The target is the co-chaperone DjlA N-terminal domain-containing protein from a Gammaproteobacteria bacterium.

Target sequence: MFERLKGVFAREQNSDVETESTTVPLAAAMLLLEVAWADHELEDRELEQVKVALESMYEIDQDQGSEIVDRARADHEKSTGVFPFTRLLNERLDRSERKVLLVHLWRVANFEGDKEHYEEHVIRKITDLLYLNHSDFIAAKREVQSNN

Starting minibinder sequence: SNLSPEEKEERRRKRWEHIKRVHGDDPQFYRNLIASNEAAIAAGAPDLERRRANLAELEVMEPKVSARLAAQ

In silico complex, binder last:
């Protein structure tokens, strides 16, 4: 049944319905944008930081990075949660790769020296959803701070 | 770029709509943000006016999110 109806079954799979052409770089971009959005604005600087992060993590060129960021930006307007993206990343990435993403989440976070940190609380939520622990959260933060 | 007061308000409204859409069923997320803004205000953070505006929004939203979750 399942194997013989693979074509029909694949079209009925929830993953295809949720995130048309969803890839690891696109899922990562969605998470990076959620953290990079500061003061109710997404500026070209924040979008470029997300693009640089994707190019650092994945074998994609500048044109591919721009396409992914453009798609993620459009999808971000309609997003109803981060769970579909963390679920995909848990399926496709090992723990080490998820920790690298966590470092990039901290790198794109917009810290202006104030103590209200929407981005920090988003990063904490994503850390939990990626099955990483508090020590991973702190270590990634320290890595970004020490590398400035 | 420099935005008019009307443009800033529209972007602020869209930002809060987004937050409600993405975290609307997570009251702990709102409680964490409230605590962070209260701590920053108590510590004399430089963005005091913005933090008070954020707190006003969060204090309206958190009870609604908590009530929605409790209602099932």
């Amino acid at each position: 049944m399942f194997e013989r109806l693979k074509g029909v079954f694949a079209r009925e799979q929830n993953s295809d319905v949720e995130t048309e052409s969803t890839t690891v770089p696109l899922a990562a971009a969605m998470l990076l944008l959620e953290v990079a959005w500061a003061d109710h604005e997404l500026e070209d600087r924040e979008l470029e930081q997300v693009k640089v992060a994707l190019e650092s993590m994945y074998e994609i060129d500048q044109d591919q990075g721009s396409e992914i960021v453009d798609r993620a930006r459009a999808d971000h307007e309609k997003s109803t949660g981060v769970f579909p993206f963390t679920r995909l990343l848990n399926e496709r990435l090992d723990r080490s790769e998820r920790k690298v993403l966590l470092v990039h989440l901290w790198r794109v976070a917009n810290f202006e020296g104030d103590k209200e940190h929407y981005e920090e609380h988003v990063i904490r939520k994503i850390t939990d959803l990626l099955y990483l622990n508090h020590s991973d959260f702190i270590a990634a933060k320290r890595e970004v701070q020490s590398n400035n | 770029s420099n935005l008019s007061p009307e443009e800033k308000e529209e972007r602020r409204r869209k930002r809060w709509e987004h937050i409600k859409r993405v975290h609307g069923d997570d009251p702990q997320f709102y409680r964490n943000l409230i605590a962070s803004n209260e701590a920053a205000i108590a510590a004399g953070a430089p963005d005091l006016e913005r933090r008070r505006a954020n707190l006003a929004e969060l204090e309206v939203m958190e009870p609604k999110v908590s009530a929605r979750l409790a209602a099932q």

Every structure and every effect on binding described here is computed, not measured.

Would the Ser1Asn + Phe29Asn + Ser36Met variant outcompete the baseline, here the starting binder, for the target?

Prediction: No, it would plausibly lose by a wide margin. In the baseline's second helix, Phe29 rests against target Tyr118, His121 and Val122, and Ser36 hydrogen-bonds to target His121; binder Ser1 has no lasting contact. The variant cannot be placed reliably on the target. Losing the aromatic ring is a likely cause, though the three mutations are not separated.

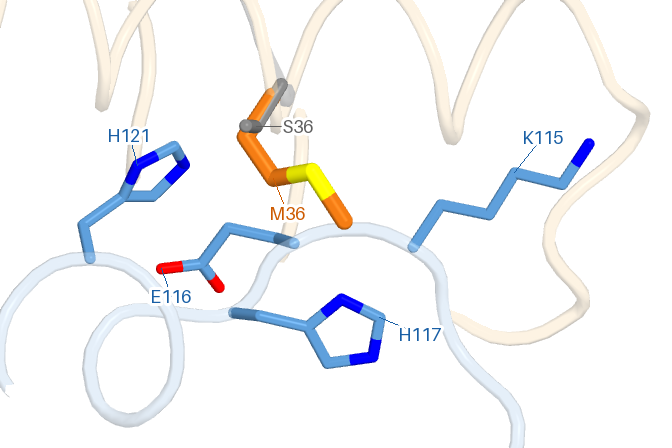
Ser36Met overlaid on the baseline pose, with the old side chain gray, the new one orange, and target Lys115, Glu116, His117 and His121 blue. Dashes in these pictures mark polar contacts in a single prediction; a bond that most other predictions lack is treated as absent in the text.

Should His23Phe + Phe29Leu + Asn37Glu be avoided?

Prediction: Yes, modelled binding drops. The binder's loop residue His23 hydrogen-bonds to target Tyr118 and Lys125, which a phenylalanine side chain cannot do. Leucine shrinks the hydrophobic group at binder position 29, and Asn37Glu puts an acid near target Glu116. Any of these could hurt, but no dependable bound structure emerges.

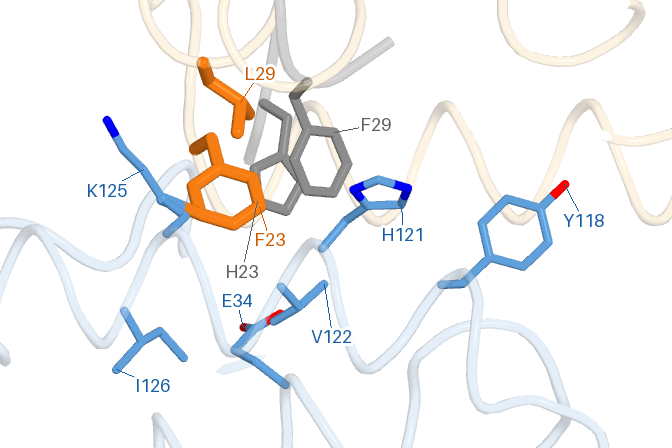
His23Phe + Phe29Leu, with target Glu34, Tyr118, His121, Val122 and Lys125.

Is binding to the target worse or better with Arg21Gln + Asn32Ser + Asn37Arg?

Prediction: Far worse. Arg21, in the binder's first helix, hydrogen-bonds to the backbone of target His76, Glu77 and Ser79. Binder Asn32 leans on target His121, while Asn37 only grazes target Glu116. The variant's placement is uncertain, but the shorter, uncharged glutamine probably cannot reproduce arginine's hold on the backbone.

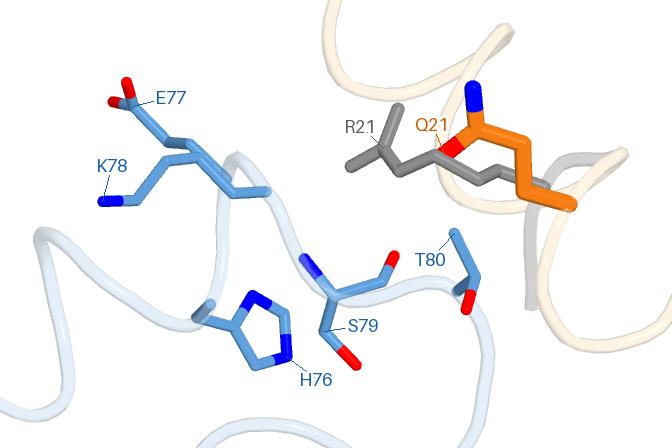
Arg21Gln beside the target stretch from His76 to Thr80.

How would you characterise the effect of His18Asn + His23Phe + Ala43Leu on binding?

Prediction: Very unfavourable; computed binding suffers greatly. His18, in the binder's first helix, hydrogen-bonds to target Glu34 and lies against Trp37 and His76. Binder Ala43 has no regular partner on the target. Changing both histidines may disturb too many polar contacts at once, although without a credible model of the complex no single mutation can be blamed.

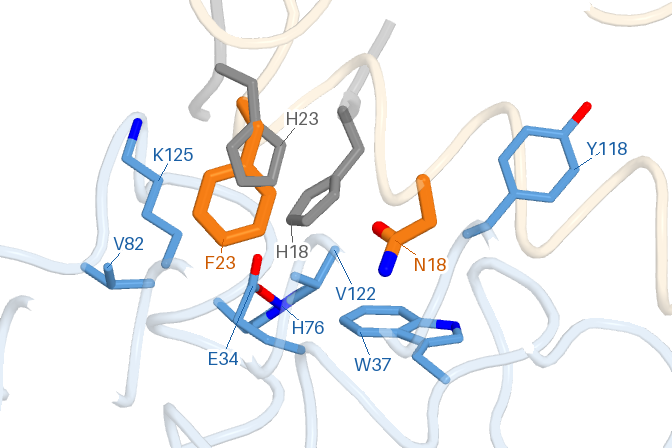
His18Asn + His23Phe, with target Glu34, Trp37, His76, Tyr118 and Lys125.

What does Phe29Arg do to the strength of the complex?

Prediction: It weakens it greatly. This lone mutation replaces the ring lying on target Tyr118, His121 and Val122 with a flexible, charged chain, and the binder no longer settles into a clear position. That patch appears to need a hydrophobic partner, and nearby target Lys125 may also repel arginine.

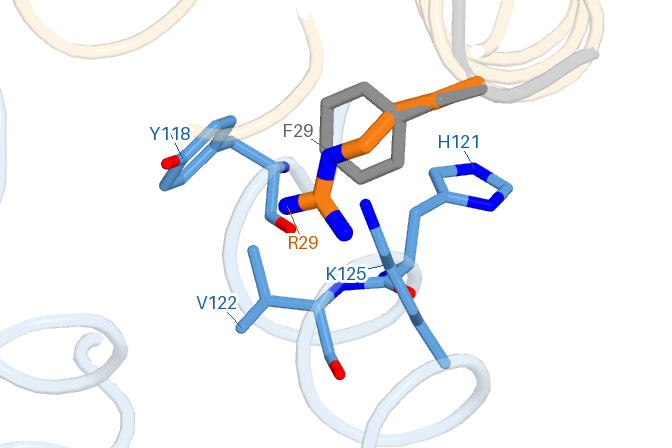
Phe29Arg overlaid on the baseline pose, with target Tyr118, His121, Val122 and Lys125.

Would the His18Thr + Phe29Leu + Ser36Gln variant outcompete the baseline?

Prediction: No, it would plausibly lose heavily. These mutations alter the binder's partners for target Glu34, the Tyr118 patch and His121 together. The new contacts cannot be established, but threonine may be too short to reach Glu34, and leucine lacks phenylalanine's flat face.

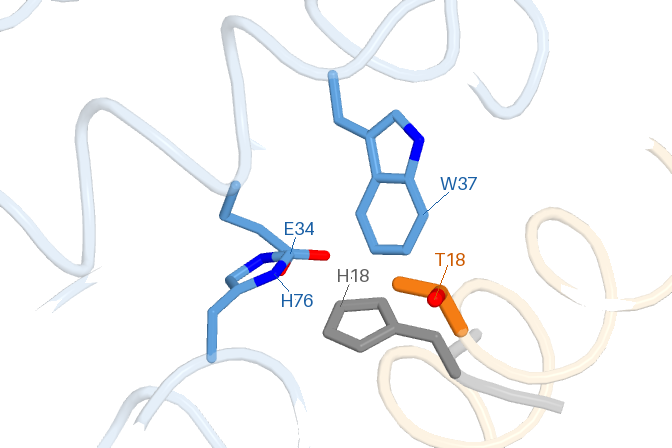
His18Thr overlaid on the baseline pose, with target Glu34, Trp37 and His76.

Should His18Ser be avoided?

Prediction: Yes, expected binding falls sharply. This design isolates binder position 18, and it yields no trustworthy bound arrangement. Serine can form hydrogen bonds, but is probably too small to reach target Glu34 or to fill the space beside Trp37 and His76. Polarity alone seems insufficient.

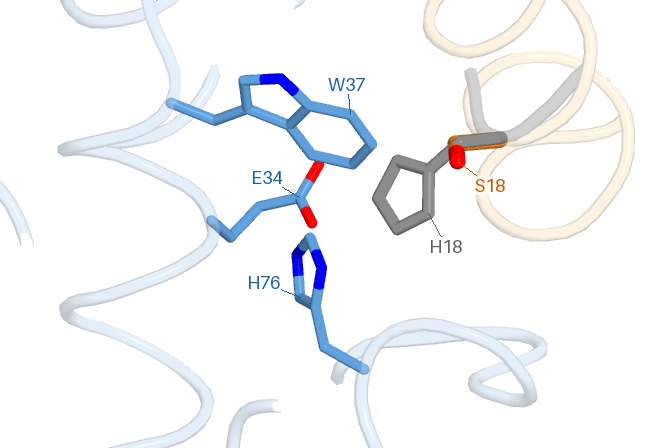
His18Ser overlaid on the baseline pose, with target Glu34, Trp37 and His76.

Is binding worse or better with His18Arg + His23Leu + Ser36Met?

Prediction: Neither; it is about unchanged. The binder shifts, and its Arg18 forms a salt bridge with target Glu34 and hydrogen-bonds to Ser79. Binder Leu23 gives up the hydrogen bonds to target Tyr118 and Lys125, while Met36 trades its bond to target His121 for packing across Glu116, His117, Tyr118 and His121. Gains and losses may cancel, and the baseline stays.

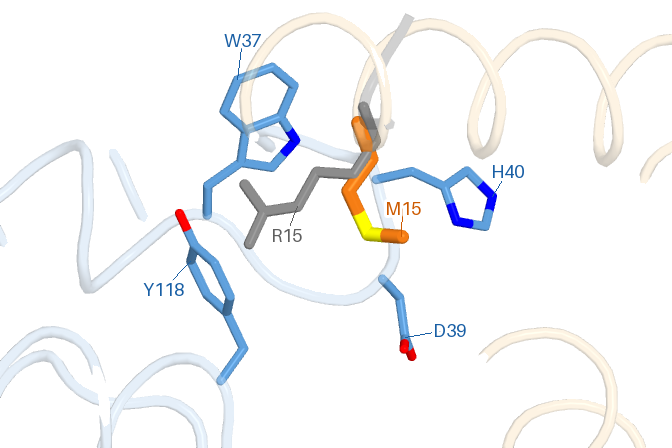
Arg15Met overlaid on the baseline pose, with target Trp37, Asp39, His40 and Tyr118.

How would you characterise the effect of Arg15Met + Leu33Glu + Asp47Gly, tried on the same baseline just before His18Arg + His23Leu + Ser36Met?

Prediction: Very unfavourable; modelled binding suffers greatly. Binder Arg15 lies along target Trp37 and Tyr118, and binder Leu33 covers target Tyr118 and His121. Removing the loop residue Asp47 should relieve repulsion from target Asp114, yet the variant finds no convincing fit. Burying an acid in place of Leu33 is a plausible cause, though it is not tested alone.

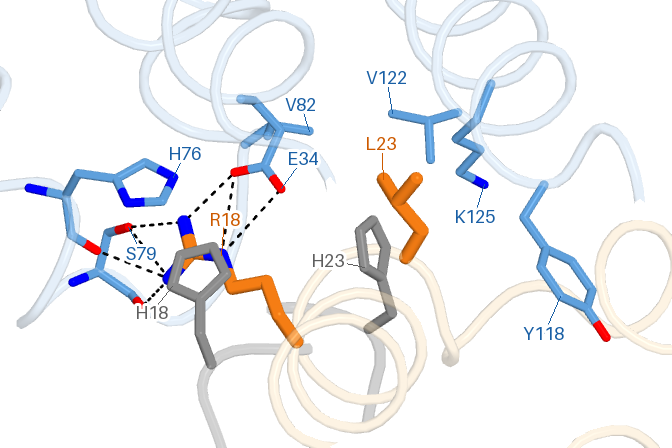
His18Arg + His23Leu, with target Glu34, His76, Ser79, Tyr118 and Lys125.

What does Asn32His do to the strength of the complex?

Prediction: Nothing notable. Histidine in the binder's second helix keeps the contact with target His121 and adds Tyr118. However, the binder shifts, losing Ile19's packing and His23's hydrogen bond with that same tyrosine. This looks like an even exchange, and the mutation is not kept.

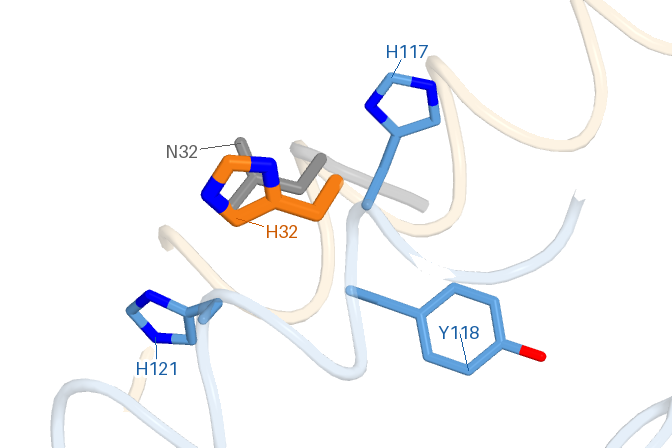
Asn32His, with the old binder overlaid on the new pose beside target His117, Tyr118 and His121.

Would the Val22Met variant outcompete the baseline?

Prediction: Yes, plausibly it would. At the end of the binder's first helix, valine touches only target Gly81. Methionine also reaches Glu34 and Ser79, and binder His23 gains a hydrogen bond to target Glu34, although binder Arg11 leaves target His40. The longer, flexible side chain seems to fill space that valine leaves open. Val22Met joins the baseline.

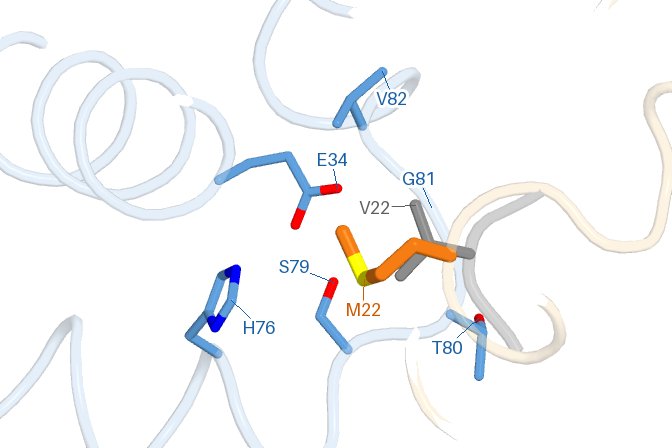
Val22Met, with target Glu34, His76, Ser79, Thr80 and Gly81.

Should Asn37Phe be avoided?

Prediction: No, it boosts modelled binding. Asn37, in the binder's second helix, has no persistent contact in this baseline, whereas phenylalanine sits against target His117. Binder Leu33 now touches His117 too, and binder Lys14 meets target His40. The wider hydrophobic face may outweigh the loss of some polar contacts, including His23's bond to target Glu34. Asn37Phe is carried forward.

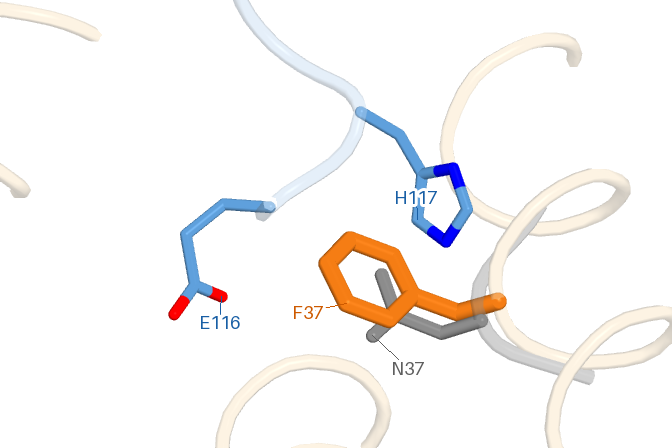
Asn37Phe beside target Glu116 and His117.

Is binding worse or better with Asn54Thr?

Prediction: Worse. Asn54, in the binder's third helix, has no stable partner in the current baseline, and threonine gains a hydrogen bond to target Asp114. Packing changes elsewhere, with binder Leu33 leaving target Tyr118, but the contacts do not clearly explain the decline. Asn54 stays.

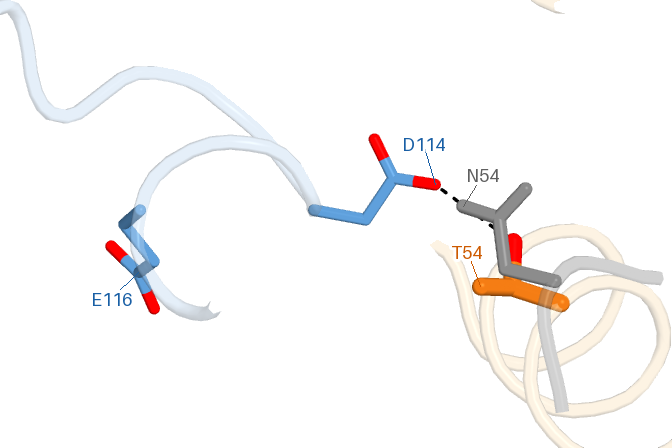
Asn54Thr beside target Asp114 and Glu116.

How would you characterise the effect of Arg11Lys + His18Arg + Arg50Lys on binding?

Prediction: Unfavourable; computed binding suffers. Binder Lys11 keeps contact with target Glu41 but loses Asp39, while binder Lys50 gains a salt bridge with target Asp114. Arg18 bonds to the backbone of target Trp37 and, unlike in the earlier Arg18 design, does not engage Glu34. That loss may matter most, though it is not isolated. None of these mutations is kept.

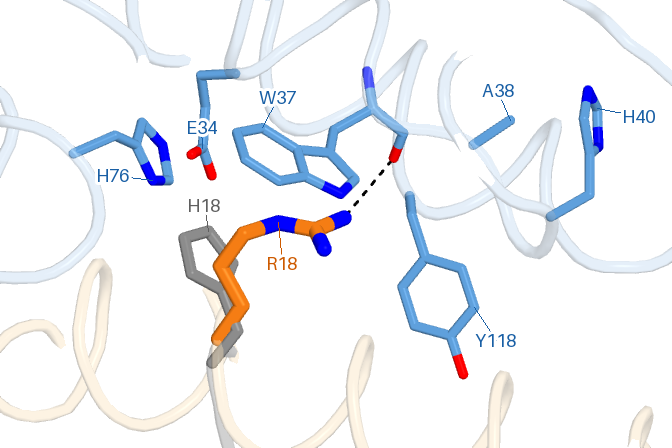
His18Arg, with target Glu34, Trp37, His40 and His76.

What does Glu10Arg do to the strength of the complex?

Prediction: Nothing notable. Neither side chain at this position in the binder's first helix holds a contact with the target. Reversing a charge outside the interface apparently achieves little here, even with target Glu41 in the vicinity. The baseline is unchanged.

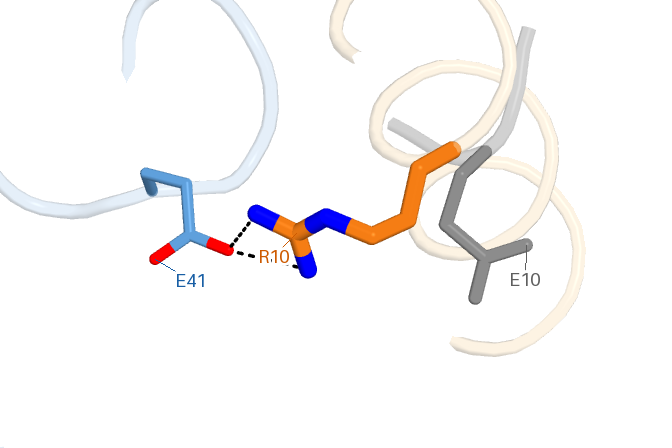
Glu10Arg, with target Glu41.

Would the Arg15Met + His18Asn + Ala53Lys variant outcompete the baseline?

Prediction: Yes, plausibly it would. Binder Arg15 only brushes the target in this baseline, whereas Met15 nestles against target Asp39, Asp114 and Lys115. Binder Asn18 keeps the hydrogen bond to target Glu34 and now leans on His40 instead of Trp37; Lys53 makes no sustained contact. Better packing with the Glu34 bond preserved is a reasonable explanation, but credit belongs to the set, and all three are kept. Arg15Met and His18Asn each appear in earlier losing designs, so the accompanying residues evidently matter.

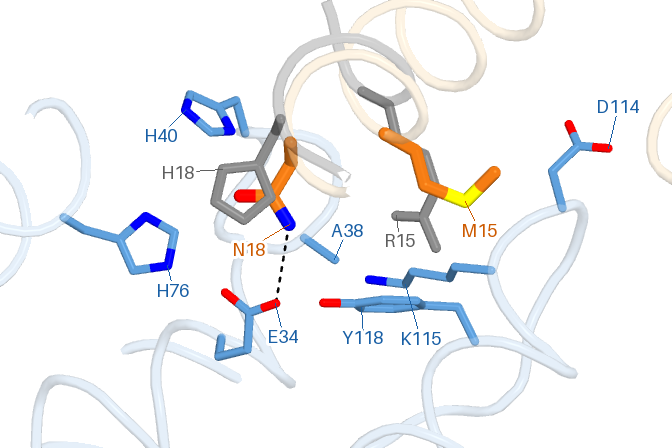
Arg15Met + His18Asn, with target Glu34, His40, Asp114 and Lys115.

Should Met22Val be avoided?

Prediction: Yes, expected binding drops. Binder Met22 now spans target Glu34, His76, Ser79, Thr80 and Gly81, while valine retains only Glu34 and Gly81. This reversal supports the idea that methionine's reach matters, even after the surrounding residues have changed. Met22 stays.

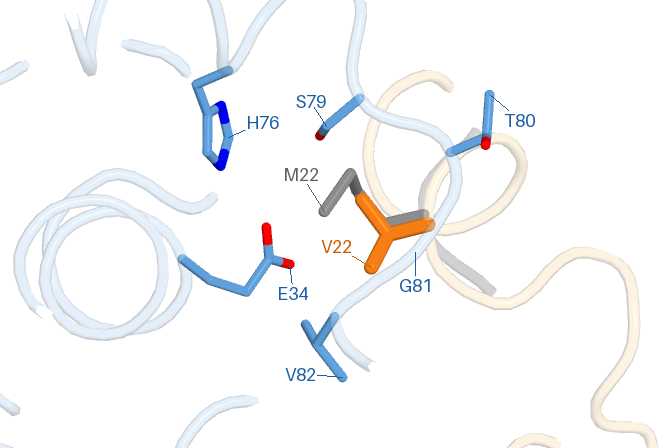
Met22Val, with target Glu34, His76, Ser79, Thr80 and Gly81.

Is binding worse or better with Arg11Tyr + Asn18Ile + Met22Thr?

Prediction: Far worse. Tyrosine cannot replace binder Arg11's salt bridges to target Asp39 and Glu43, isoleucine's side chain cannot hydrogen-bond to target Glu34, and threonine lacks methionine's length. All three may contribute, but the variant's position is too uncertain to tell.

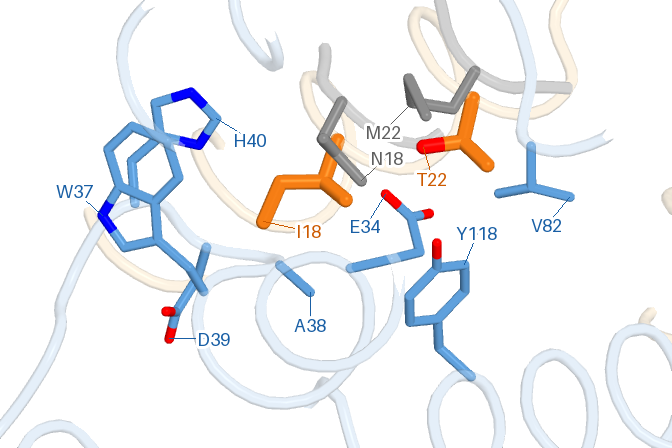
Asn18Ile + Met22Thr overlaid on the baseline pose, with target Glu34, Trp37, His40 and Val82.

The best design overall carries Arg15Met + His18Asn + Val22Met + Asn37Phe + Ala53Lys. It is predicted to bind far better than the starting binder, with a confidently modelled interface.

Final sequence: SNLSPEEKEERRRKMWENIKRMHGDDPQFYRNLIASFEAAIAAGAPDLERRRKNLAELEVMEPKVSARLAAQ

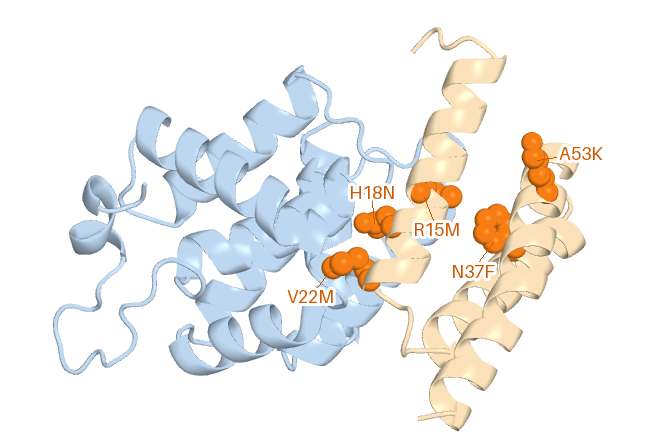
The whole final complex, with the target pale blue, the binder pale orange, and side chains that differ from the start as orange spheres.

The predictions favour a binder whose second helix presents a hydrophobic face: Phe29 and Leu33 against target Tyr118 and His121, and Phe37 against target His117. On the first helix, they favour a long, flexible methionine at position 22, reaching the target loop from Ser79 to Gly81, and a side chain at 18 that can hydrogen-bond to target Glu34, such as histidine or asparagine. Met15 and Asn18 are supported only in combination with Lys53.

Polar contacts surround this core in the final model. Binder Arg11 and Lys14 pair with the target's acidic Asp39, Glu41 and Glu43; Arg21 holds the target backbone at His76 and Ser79; His23 and Asp26 engage target Lys125; and Ser36 bonds to target His117 and His121. None of these is tested alone.

The predictions argue against arginine at binder position 29, serine at 18, valine at 22 and threonine at 54, and, less directly, against an acid at 33 or replacing several polar anchors at once.